Designing an antibody Fv against FliW

The antibody Fv studied here covers a surface of the Niallia flagellar assembly factor FliW where helices, strands and loops meet, with hydrophobic side chains lying among lysines and acidic residues. Every structure and outcome described is computed, and none is measured.

Target sequence: MEIKTKFHGNVAIEKDKIIRFEQGLPGFEEEKEFYILPLEGGADLFVLQSVATPSLAFVMIDPFLYFKEYAVKIPEDVKELLNIQDTKEVVIFSLLTIKEELKSITANLQGPIVINDRLKRGKQVILVDSDYQTKHELFLFKEQKEGSK

Starting design: VH: DVQLQESGPSLVKPSQTLSLTCSVTGDDWIIVPWSWIRKFPGNRLEYMGFVSYRGGTAYNPSLKSRISITRDTSKNQYYLDLNSVTTEDTATYYCANGARGYWGQGTLVTVSA VL: DIVLTQSPATLSVTPGNSVSLSCRASQSISKYLHWYQQKSHESPRLLIKYASTLQSGIPSRFSGSGSGTDFTLSINSVETEDFGMYFCQQVYSGHWTFGGGTKLEIK

Backbone model:
């Protein structure tokens, strides 16, 4: 199966790796299917690409590499919606907001993308009882050789 | 309720690879990275590194050339490989849940000829 | 690397008395310091996180204070079960480090 993408041109994808977002994402509730692609040239960056909408994609990271005290409690309604049987099935990403040509990068730790990797079902989850914010500063290219300067 | 259990050899010869397994049972529904920490004779603790749920790793710079931490999510197991060991690597090895403070019971590994 | 220096190395105390254990960081780590207890043949046990937050299930006779470079673990009215090793850990940078420990022993 081939799709058009925002950052990778035309990409051959595997249907069994398409992730179903039954509720879409906030602001994009009609987008039900996404695919994860690595973003080359970036420091462990990923792209959550809409299958249906080539121009719709979100850059994200593994938050645990950068925010080592980060902890995500899986809410009961999320366990039911995603049919999660235990935490080994779970994959978590944080969406990035990138401004000023990579000079300002923030991670949304309050609203992680939570995926049941076994069933390929996902949701953006809001951590209502946490001190996490939607804009945590991230210095991806400050001490790394790849990427910006 | 989460339990961590280390397993592997108790005796390893110098220059060989020390390989340990952390088996995780139970679930408190909190996602954290998994760490390896060791305690030397004389009660010094050393953080060795971790692996995230996505499989990303970060290692103690002093070990970077010879350490590997990996995972098998289907088995809920996490692995430590330490290459080219010497007698200075004799220690009790722990796996731990980073921010939650859960620790395994520890396994003593002696490096001796 | 951020070096954590714990003092004293050994502290002898009669049960019922109060003690303070010191941890000094080689650079400011704000409040990003944890305290652990480790008894013989046991795994470390988290006591205090972020300098002053008592971990659930830990007796209130334990308390932590400090920020920046100077941190203190206090034990009011030491009990016989409190004897053992105490470690501080910084969680400020990606390479976490531990202090050398303080042994709390019966006088």
């Amino acid at each position: 199966m081939e799709i058009k993408t925002k950052f990778h041109g035309n990409v051959a994808i595997e249907k069994d790796k398409i992730i179903r977002f039954e509720q879409g994402l906030p602001g994009f509730e009609e987008e039900k299917e996404f695919y994860i692609l690595p973003l080359e040239g970036g420091a462990d960056l990923f792209v959550l690409q809409s299958v249906a909408t080539p121009s719709l994609a979100f850059v994200m990271i593994d938050p645990f590499l950068y925010f080592k005290e980060y902890a995500v409690k899986i809410p009961e309604d999320v366990k039911e919606l995603l049919n999660i049987q235990d935490t080994k099935e779970v994959v978590i990403f944080s969406l990035l907001t990138i401004k000023e040509e990579l000079k300002s990068i923030t991670a949304n730790l309050q609203g992680p993308i939570v995926i049941n990797d076994r069933l390929k079902r996902g949701k953006q989850v809001i951590l209502v009882d946490s001190d996490y914010q939607t804009k945590h500063e991230l210095f991806l290219f400050k001490e790394q050789k790849e990427g910006s300067k | 309720d989460v339990q961590l259990q280390e397993s592997g050899p108790s005796l390893v010869k110098p220059s060989q690879t020390l390989s340990l397994t952390c088996s995780v049972t139970g679930d408190d529904w909190i996602i954290v990275p998994w760490s390896w920490i060791r305690k030397f004779p004389g009660n010094r603790l050393e953080y060795m590194g971790f692996v995230s749920y996505r499989g990303g790793t970060a290692y103690n710079p002093s070990l970077k050339s010879r350490i590997s931490i990996t995972r098998d999510t289907s088995k809920n197991q996490y692995y430590l490989d330490l290459n080219s060991v010497t007698t200075e690597d004799t220690a009790t090895y722990y796996c731990a849940n980073g921010a939650r403070g859960y620790w395994g019971q520890g396994t003593l590994v002696t490096v001796s000829a | 690397d951020i070096v954590l220096t714990q003092s004293p190395a050994t502290l002898s105390v009669t049960p019922g008395n109060s003690v303070s254990l010191s941890c000094r960081a080689s650079q400011s780590i704000s409040k990003y310091l944890h305290w652990y207890q480790q008894k013989s043949h046991e795994s470390p046990r988290l006591l205090i996180k972020y300098a002053s937050t008592l971990q659930s299930g830990i007796p209130s006779r334990f308390s932590g204070s400090g920020s920046g470079t100077d941190f203190t673990l206090s034990i009011n009215s030491v009990e016989t079960e409190d004897f053992g090793m105490y470690f501080c850990q910084q969680v400020y940078s990606g390479h976490w480090t531990f202090g050398g420990g303080t042994k709390l022993e019966i006088k």

Binder residues are marked VH or VL, and unmarked residues belong to FliW. Numbering is sequential along each chain. Each variant is made from, and compared with, the best design so far, called the parent.

At the start, CDR-H1 pairs with the target backbone at Val72 and Ile74, CDR-H2 lies over Phe64 and Leu65, and the VL loops meet Lys68 and Glu69.

What happens when VH Ile31Asn in CDR-H1 is combined with VL Tyr50Asn in CDR-L2?

Result: The pair is predicted to weaken binding greatly. In the parent, VH Ile31 nestles among Phe64, Ile74, Thr87, Val90 and Ile92, while VL Tyr50 hydrogen-bonds to Glu69. The variant cannot be placed reliably on FliW. A polar amide probably suits the largely hydrophobic pocket badly, though either replacement could be responsible.

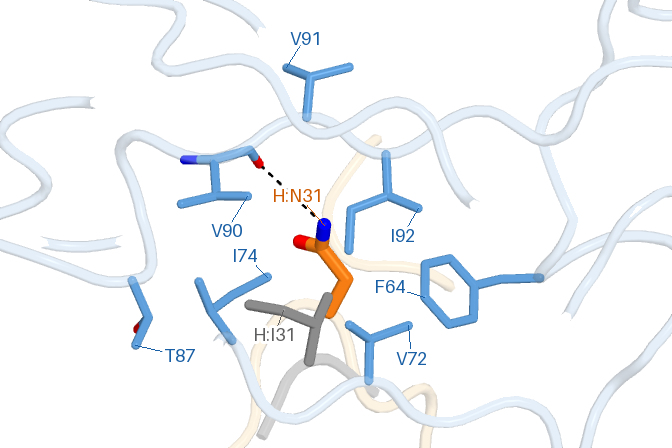
VH Ile31Asn near Phe64, Ile74 and Ile92, with the old side chain gray, the new one orange and target residues blue. The close-ups each come from a single predicted structure, whose polar contacts are dashed; the text goes by what most predictions agree on, which may be fewer bonds.

How does VH Phe50Trp in CDR-H2 fare alongside VL Trp96Gln in CDR-L3?

Result: This is a far poorer predicted binder, with no dependable bound arrangement. In the parent, VH Phe50 rests on Phe64, Leu65 and Lys68, and VL Trp96 on Lys68 and Glu69. Enlarging one ring may crowd the site, while removing the other may leave it uncovered.

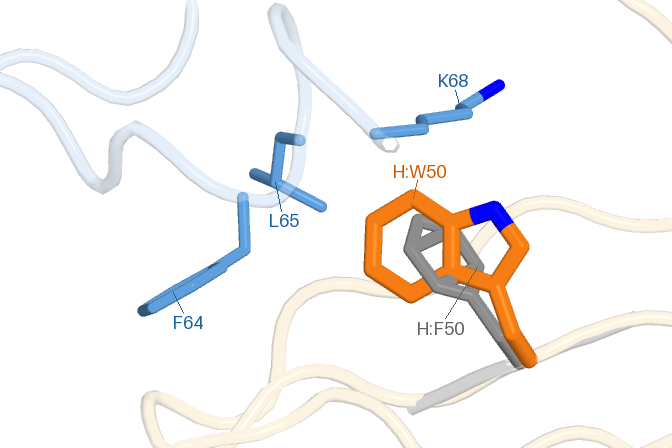
VH Phe50Trp, overlaid on the parent's pose, beside Phe64, Leu65 and Lys68.

What does VH Pro33Ile do in CDR-H1?

Result: It is predicted to strengthen binding, and the variant becomes the parent. The proline touches Phe64, whereas the isoleucine reaches Lys68 as well. A branched hydrocarbon plausibly fits better between the ring and the lysine's nonpolar stem. Nearby, VH Tyr53 trades contact with Thr87 for Val91.

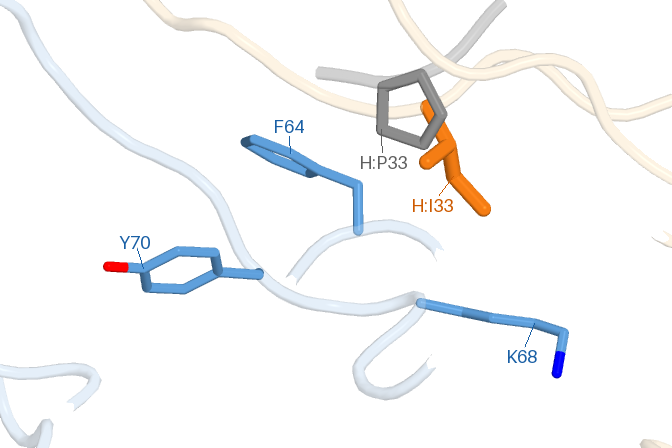
VH Pro33Ile with Phe64, Lys68 and Tyr70.

What follows from VH Trp29Tyr in CDR-H1 together with VH Ser52Tyr in CDR-H2?

Result: Binding is predicted to weaken sharply, and the model finds no convincing placement. The parent's VH Trp29 lies against Ile74, Lys79 and the stretch from Ile84 to Thr87, while VH Ser52 just grazes Asp62 and Phe64. There may be no room for a ring in place of the serine, but the two effects cannot be separated here.

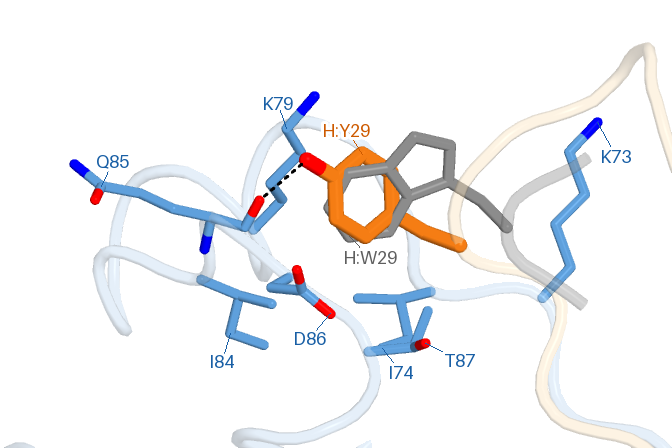
VH Trp29Tyr among Ile74, Lys79, Ile84 and Thr87.

How does the design respond to VH Val32Glu in CDR-H1 plus VH Ala99Asp in CDR-H3?

Result: It becomes a much poorer predicted binder. VH Glu32 still touches Ala71, but VH Asp99 brings a negative charge against Glu69, where the alanine is neutral. The Fv shifts, and VL loses hydrogen bonds to Lys68 and Glu69. Repulsion is a likely cause, although the new glutamate may contribute.

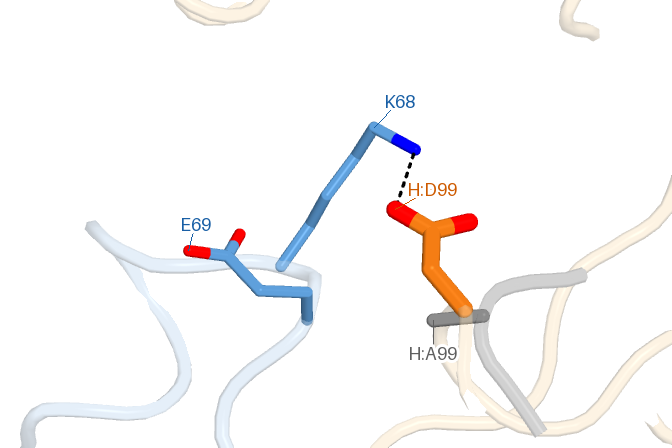
VH Ala99Asp beside Lys68 and Glu69.

What is the effect of VH Trp29Phe in CDR-H1 with VH Tyr53Phe in CDR-H2?

Result: The pair is predicted to strengthen binding greatly, and both are carried forward. VH Phe29 keeps the backbone hydrogen bond to Ile74 and contact with Lys79, Ile84, Gln85 and Thr87, but no longer leans on Ile74 or Asp86. VH Tyr53 lies on Phe64 and Val90 to Ile92, bonding to the Ile92 backbone, whereas VH Phe53 only skims Val90. Such losses do not explain the gain, though new hydrogen bonds from VH Asp27 to Thr87 may help.

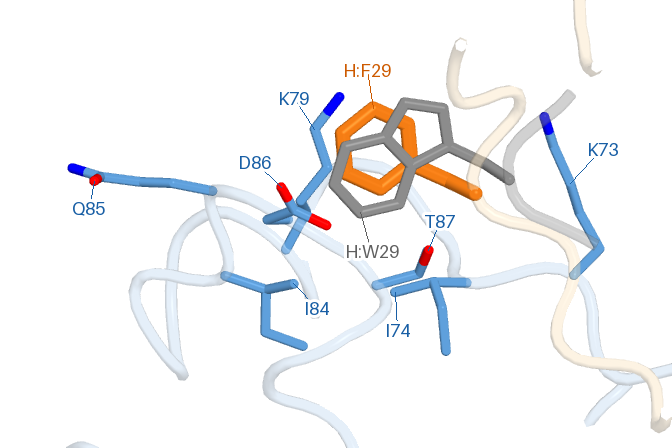
VH Trp29Phe with Ile74, Lys79 and Ile84 to Thr87.

What comes of VH Asp27Gly in CDR-H1?

Result: A far poorer predicted binder emerges. The aspartate hydrogen-bonds to the side chain and backbone of Thr87, while glycine makes no lasting contact. Those bonds seem to outweigh the cost of sitting near the like-charged Asp86, and glycine may also loosen the loop.

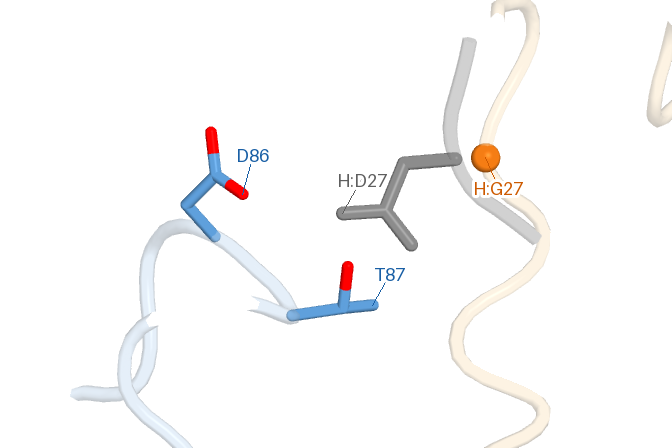
VH Asp27Gly next to Asp86 and Thr87.

How does VL Gly94Glu in CDR-L3 compare with the parent?

Result: It is a better predicted binder and takes over as parent. Both residues hydrogen-bond to Lys68 through their backbone, so the contacts leave the gain unexplained. Attraction to nearby target lysines or a stiffer loop could contribute.

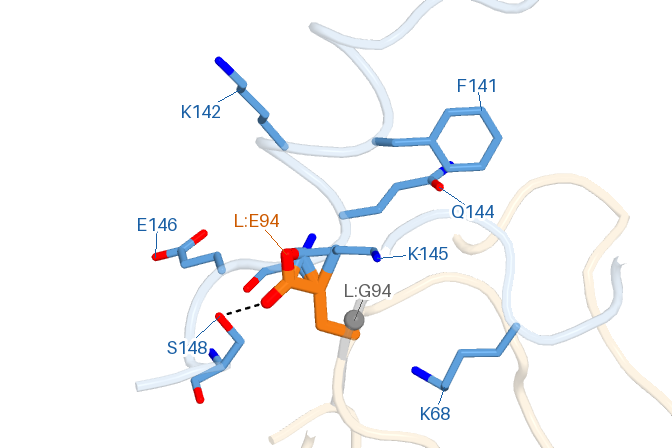
VL Gly94Glu with Lys68, Lys142, Lys145 and Glu146.

What does VH Phe53Tyr do in CDR-H2?

Result: It is predicted to weaken binding severely. The phenylalanine touches Phe64 in this parent; tyrosine adds Val90, Val91 and Ile92, with a hydrogen bond to the Ile92 backbone. Meanwhile VH Phe50 loses Phe64, and framework VH Asn76 loses Lys88. Accommodating the hydroxyl may cost more than its bond returns, which suggests that VH Tyr53Phe contributes to the earlier paired gain.

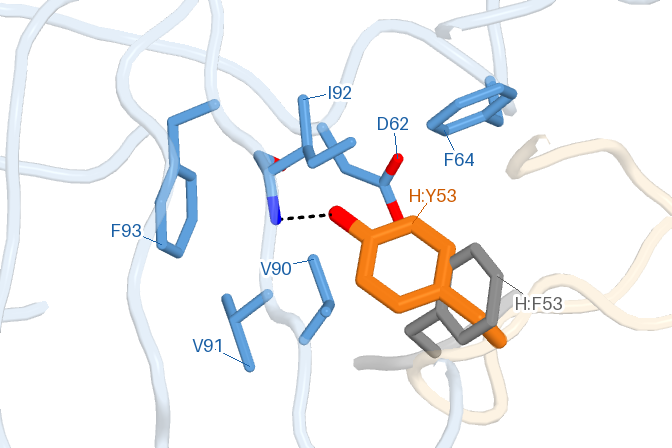
VH Phe53Tyr against Phe64, Val90, Val91 and Ile92.

Where does VL Tyr50Arg in CDR-L2 leave the design?

Result: Predicted binding is about the same, and the parent stays. The tyrosine touches and hydrogen-bonds to Glu69, whereas arginine finds no stable partner despite its complementary charge. This particular contact appears dispensable.

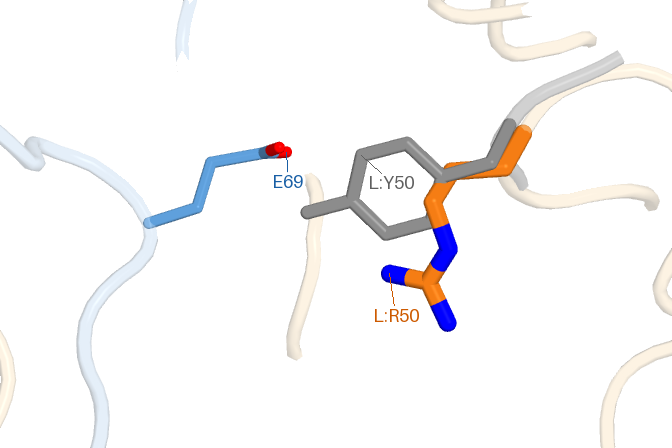
VL Tyr50Arg and Glu69.

What happens with VH Phe53Gly in CDR-H2 and VL Ser93Thr in CDR-L3?

Result: Together they make a poorer predicted binder. Glycine gives up the ring's contact with Phe64, and the VH framework loses contacts with Lys88. Serine and threonine alike only brush Lys68, so the missing ring is the likelier cause, though it is not tested alone.

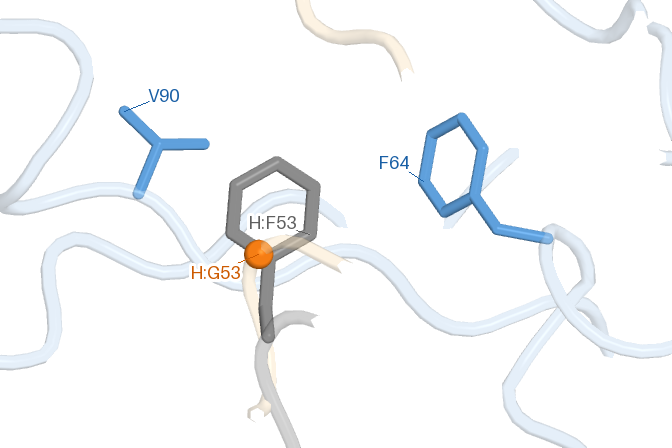
VH Phe53Gly beside Phe64 and Val90.

How does VH Ile33Ala in CDR-H1 fare?

Result: The replacement is predicted to weaken binding greatly. Alanine still touches Phe64, while other contacts rearrange and VH Asn76 leaves Lys88. Since isoleucine also outperforms proline, the position probably needs enough hydrophobic bulk to fill the space.

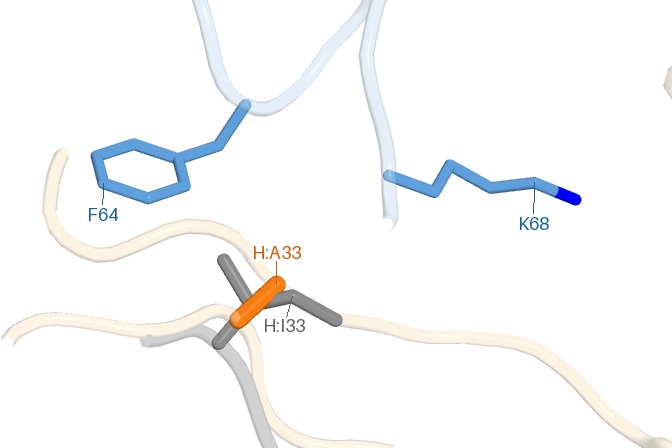
VH Ile33Ala with Phe64 and Lys68.

What is the effect of VH Gly56Asp in CDR-H2?

Result: The variant is a far poorer predicted binder, and its position on FliW is uncertain. The parent's glycine sits at the very edge of Leu65. An aspartate might be repelled by Asp44 and Asp62, or strain a turn that favors glycine.

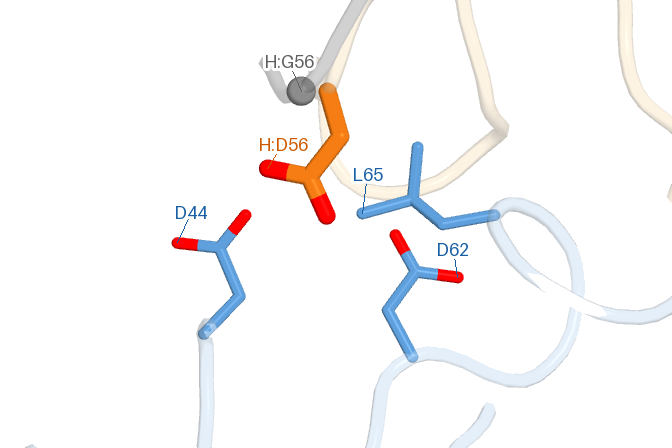
VH Gly56Asp, overlaid on the parent's pose, near Asp44, Asp62 and Leu65.

What does VL Trp96Phe do in CDR-L3?

Result: It is predicted to weaken binding. Both rings lie against Lys68 and Glu69, so no lost partner accounts for the difference. The broader indole may simply cover those side chains more fully.

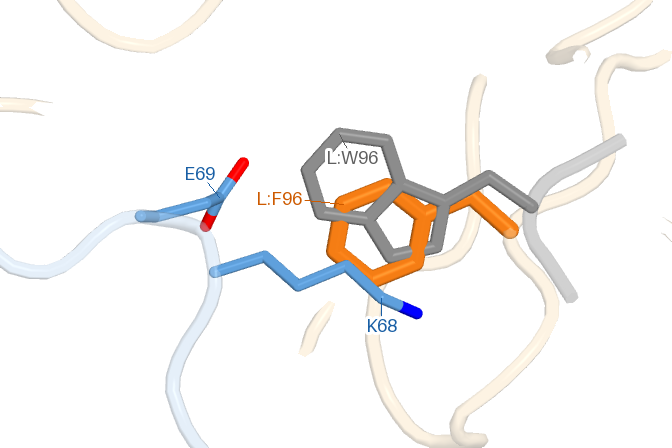
VL Trp96Phe against Lys68 and Glu69.

How does VH Gly56Arg in CDR-H2 compare with the parent?

Result: It is a poorer predicted binder. Arginine forms a salt bridge with Asp44 and presses on Leu65, which glycine scarcely reaches, while VH Arg54 exchanges Val91 for Phe46. With both charges losing to glycine, small size or backbone freedom probably matters, and the salt bridge may explain why arginine costs less than aspartate.

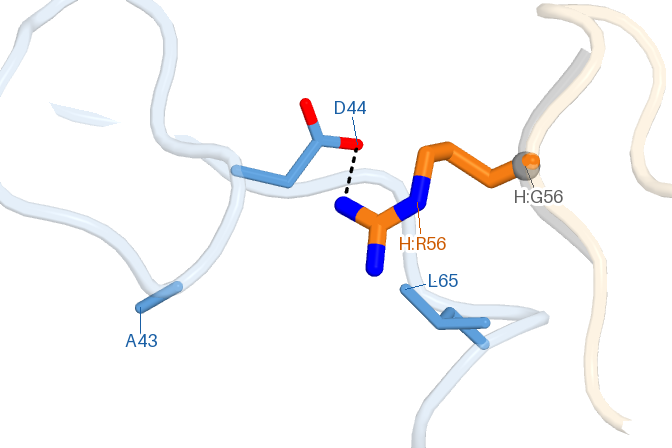
VH Gly56Arg with Ala43, Asp44 and Leu65.

What follows from VH Phe29Tyr in CDR-H1 combined with VL Glu94Leu in CDR-L3?

Result: Predicted binding is essentially unchanged, so the parent is kept. Both positions retain their contacts. VH Tyr29 adds a hydrogen bond to the Gln85 backbone, and VL Leu94 reaches Tyr66, Gln144 and Glu146. Either these additions are worth little or the replacements offset each other.

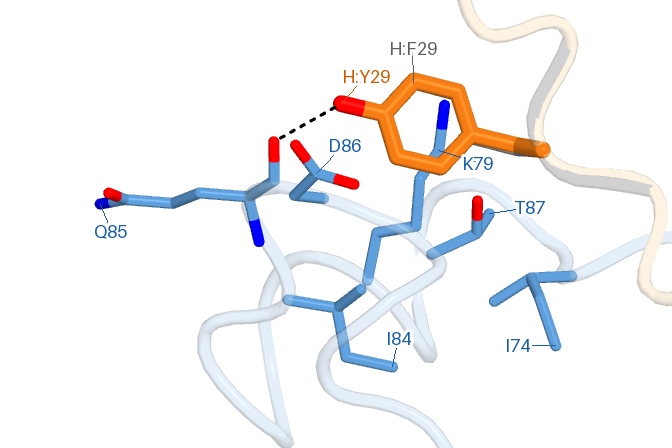
VH Phe29Tyr among Ile74, Lys79, Ile84 and Gln85.

The best design overall carries VH Trp29Phe, VH Pro33Ile, VH Tyr53Phe and VL Gly94Glu, and is a far better predicted binder than the starting design.

Final design: VH: DVQLQESGPSLVKPSQTLSLTCSVTGDDFIIVIWSWIRKFPGNRLEYMGFVSFRGGTAYNPSLKSRISITRDTSKNQYYLDLNSVTTEDTATYYCANGARGYWGQGTLVTVSA VL: DIVLTQSPATLSVTPGNSVSLSCRASQSISKYLHWYQQKSHESPRLLIKYASTLQSGIPSRFSGSGSGTDFTLSINSVETEDFGMYFCQQVYSEHWTFGGGTKLEIK

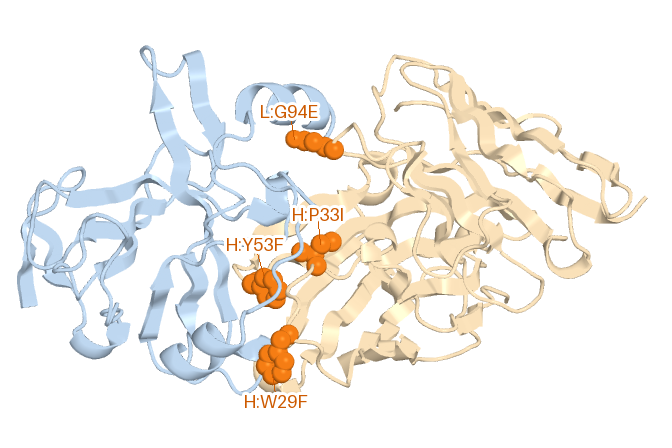
The final complex, with FliW pale blue, the Fv pale orange and side chains that differ from the start as orange spheres.

The predictions favor hydrophobic coverage of the patch around Phe64. The clearest evidence is for isoleucine at VH 33 and phenylalanine at VH 53; VH Ile31 and VH Phe50 share that patch but are changed only in pairs. CDR-H1 does best with its backbone paired to Val72 and Ile74, a single aromatic ring at VH 29, and VH Asp27 bonded to Thr87. Around Lys68 and Glu69, the models prefer tryptophan at VL 96 and glutamate over glycine at VL 94, where leucine may also serve. VL 50 tolerates arginine.

The predictions argue against a hydroxyl on the VH 53 ring, a small residue at VH 33, glycine at VH 27, either charge in place of VH Gly56, and probably an acid facing Glu69. On this surface, an added hydrogen bond or salt bridge does not by itself improve predicted binding, and well-fitted nonpolar side chains appear to count for more.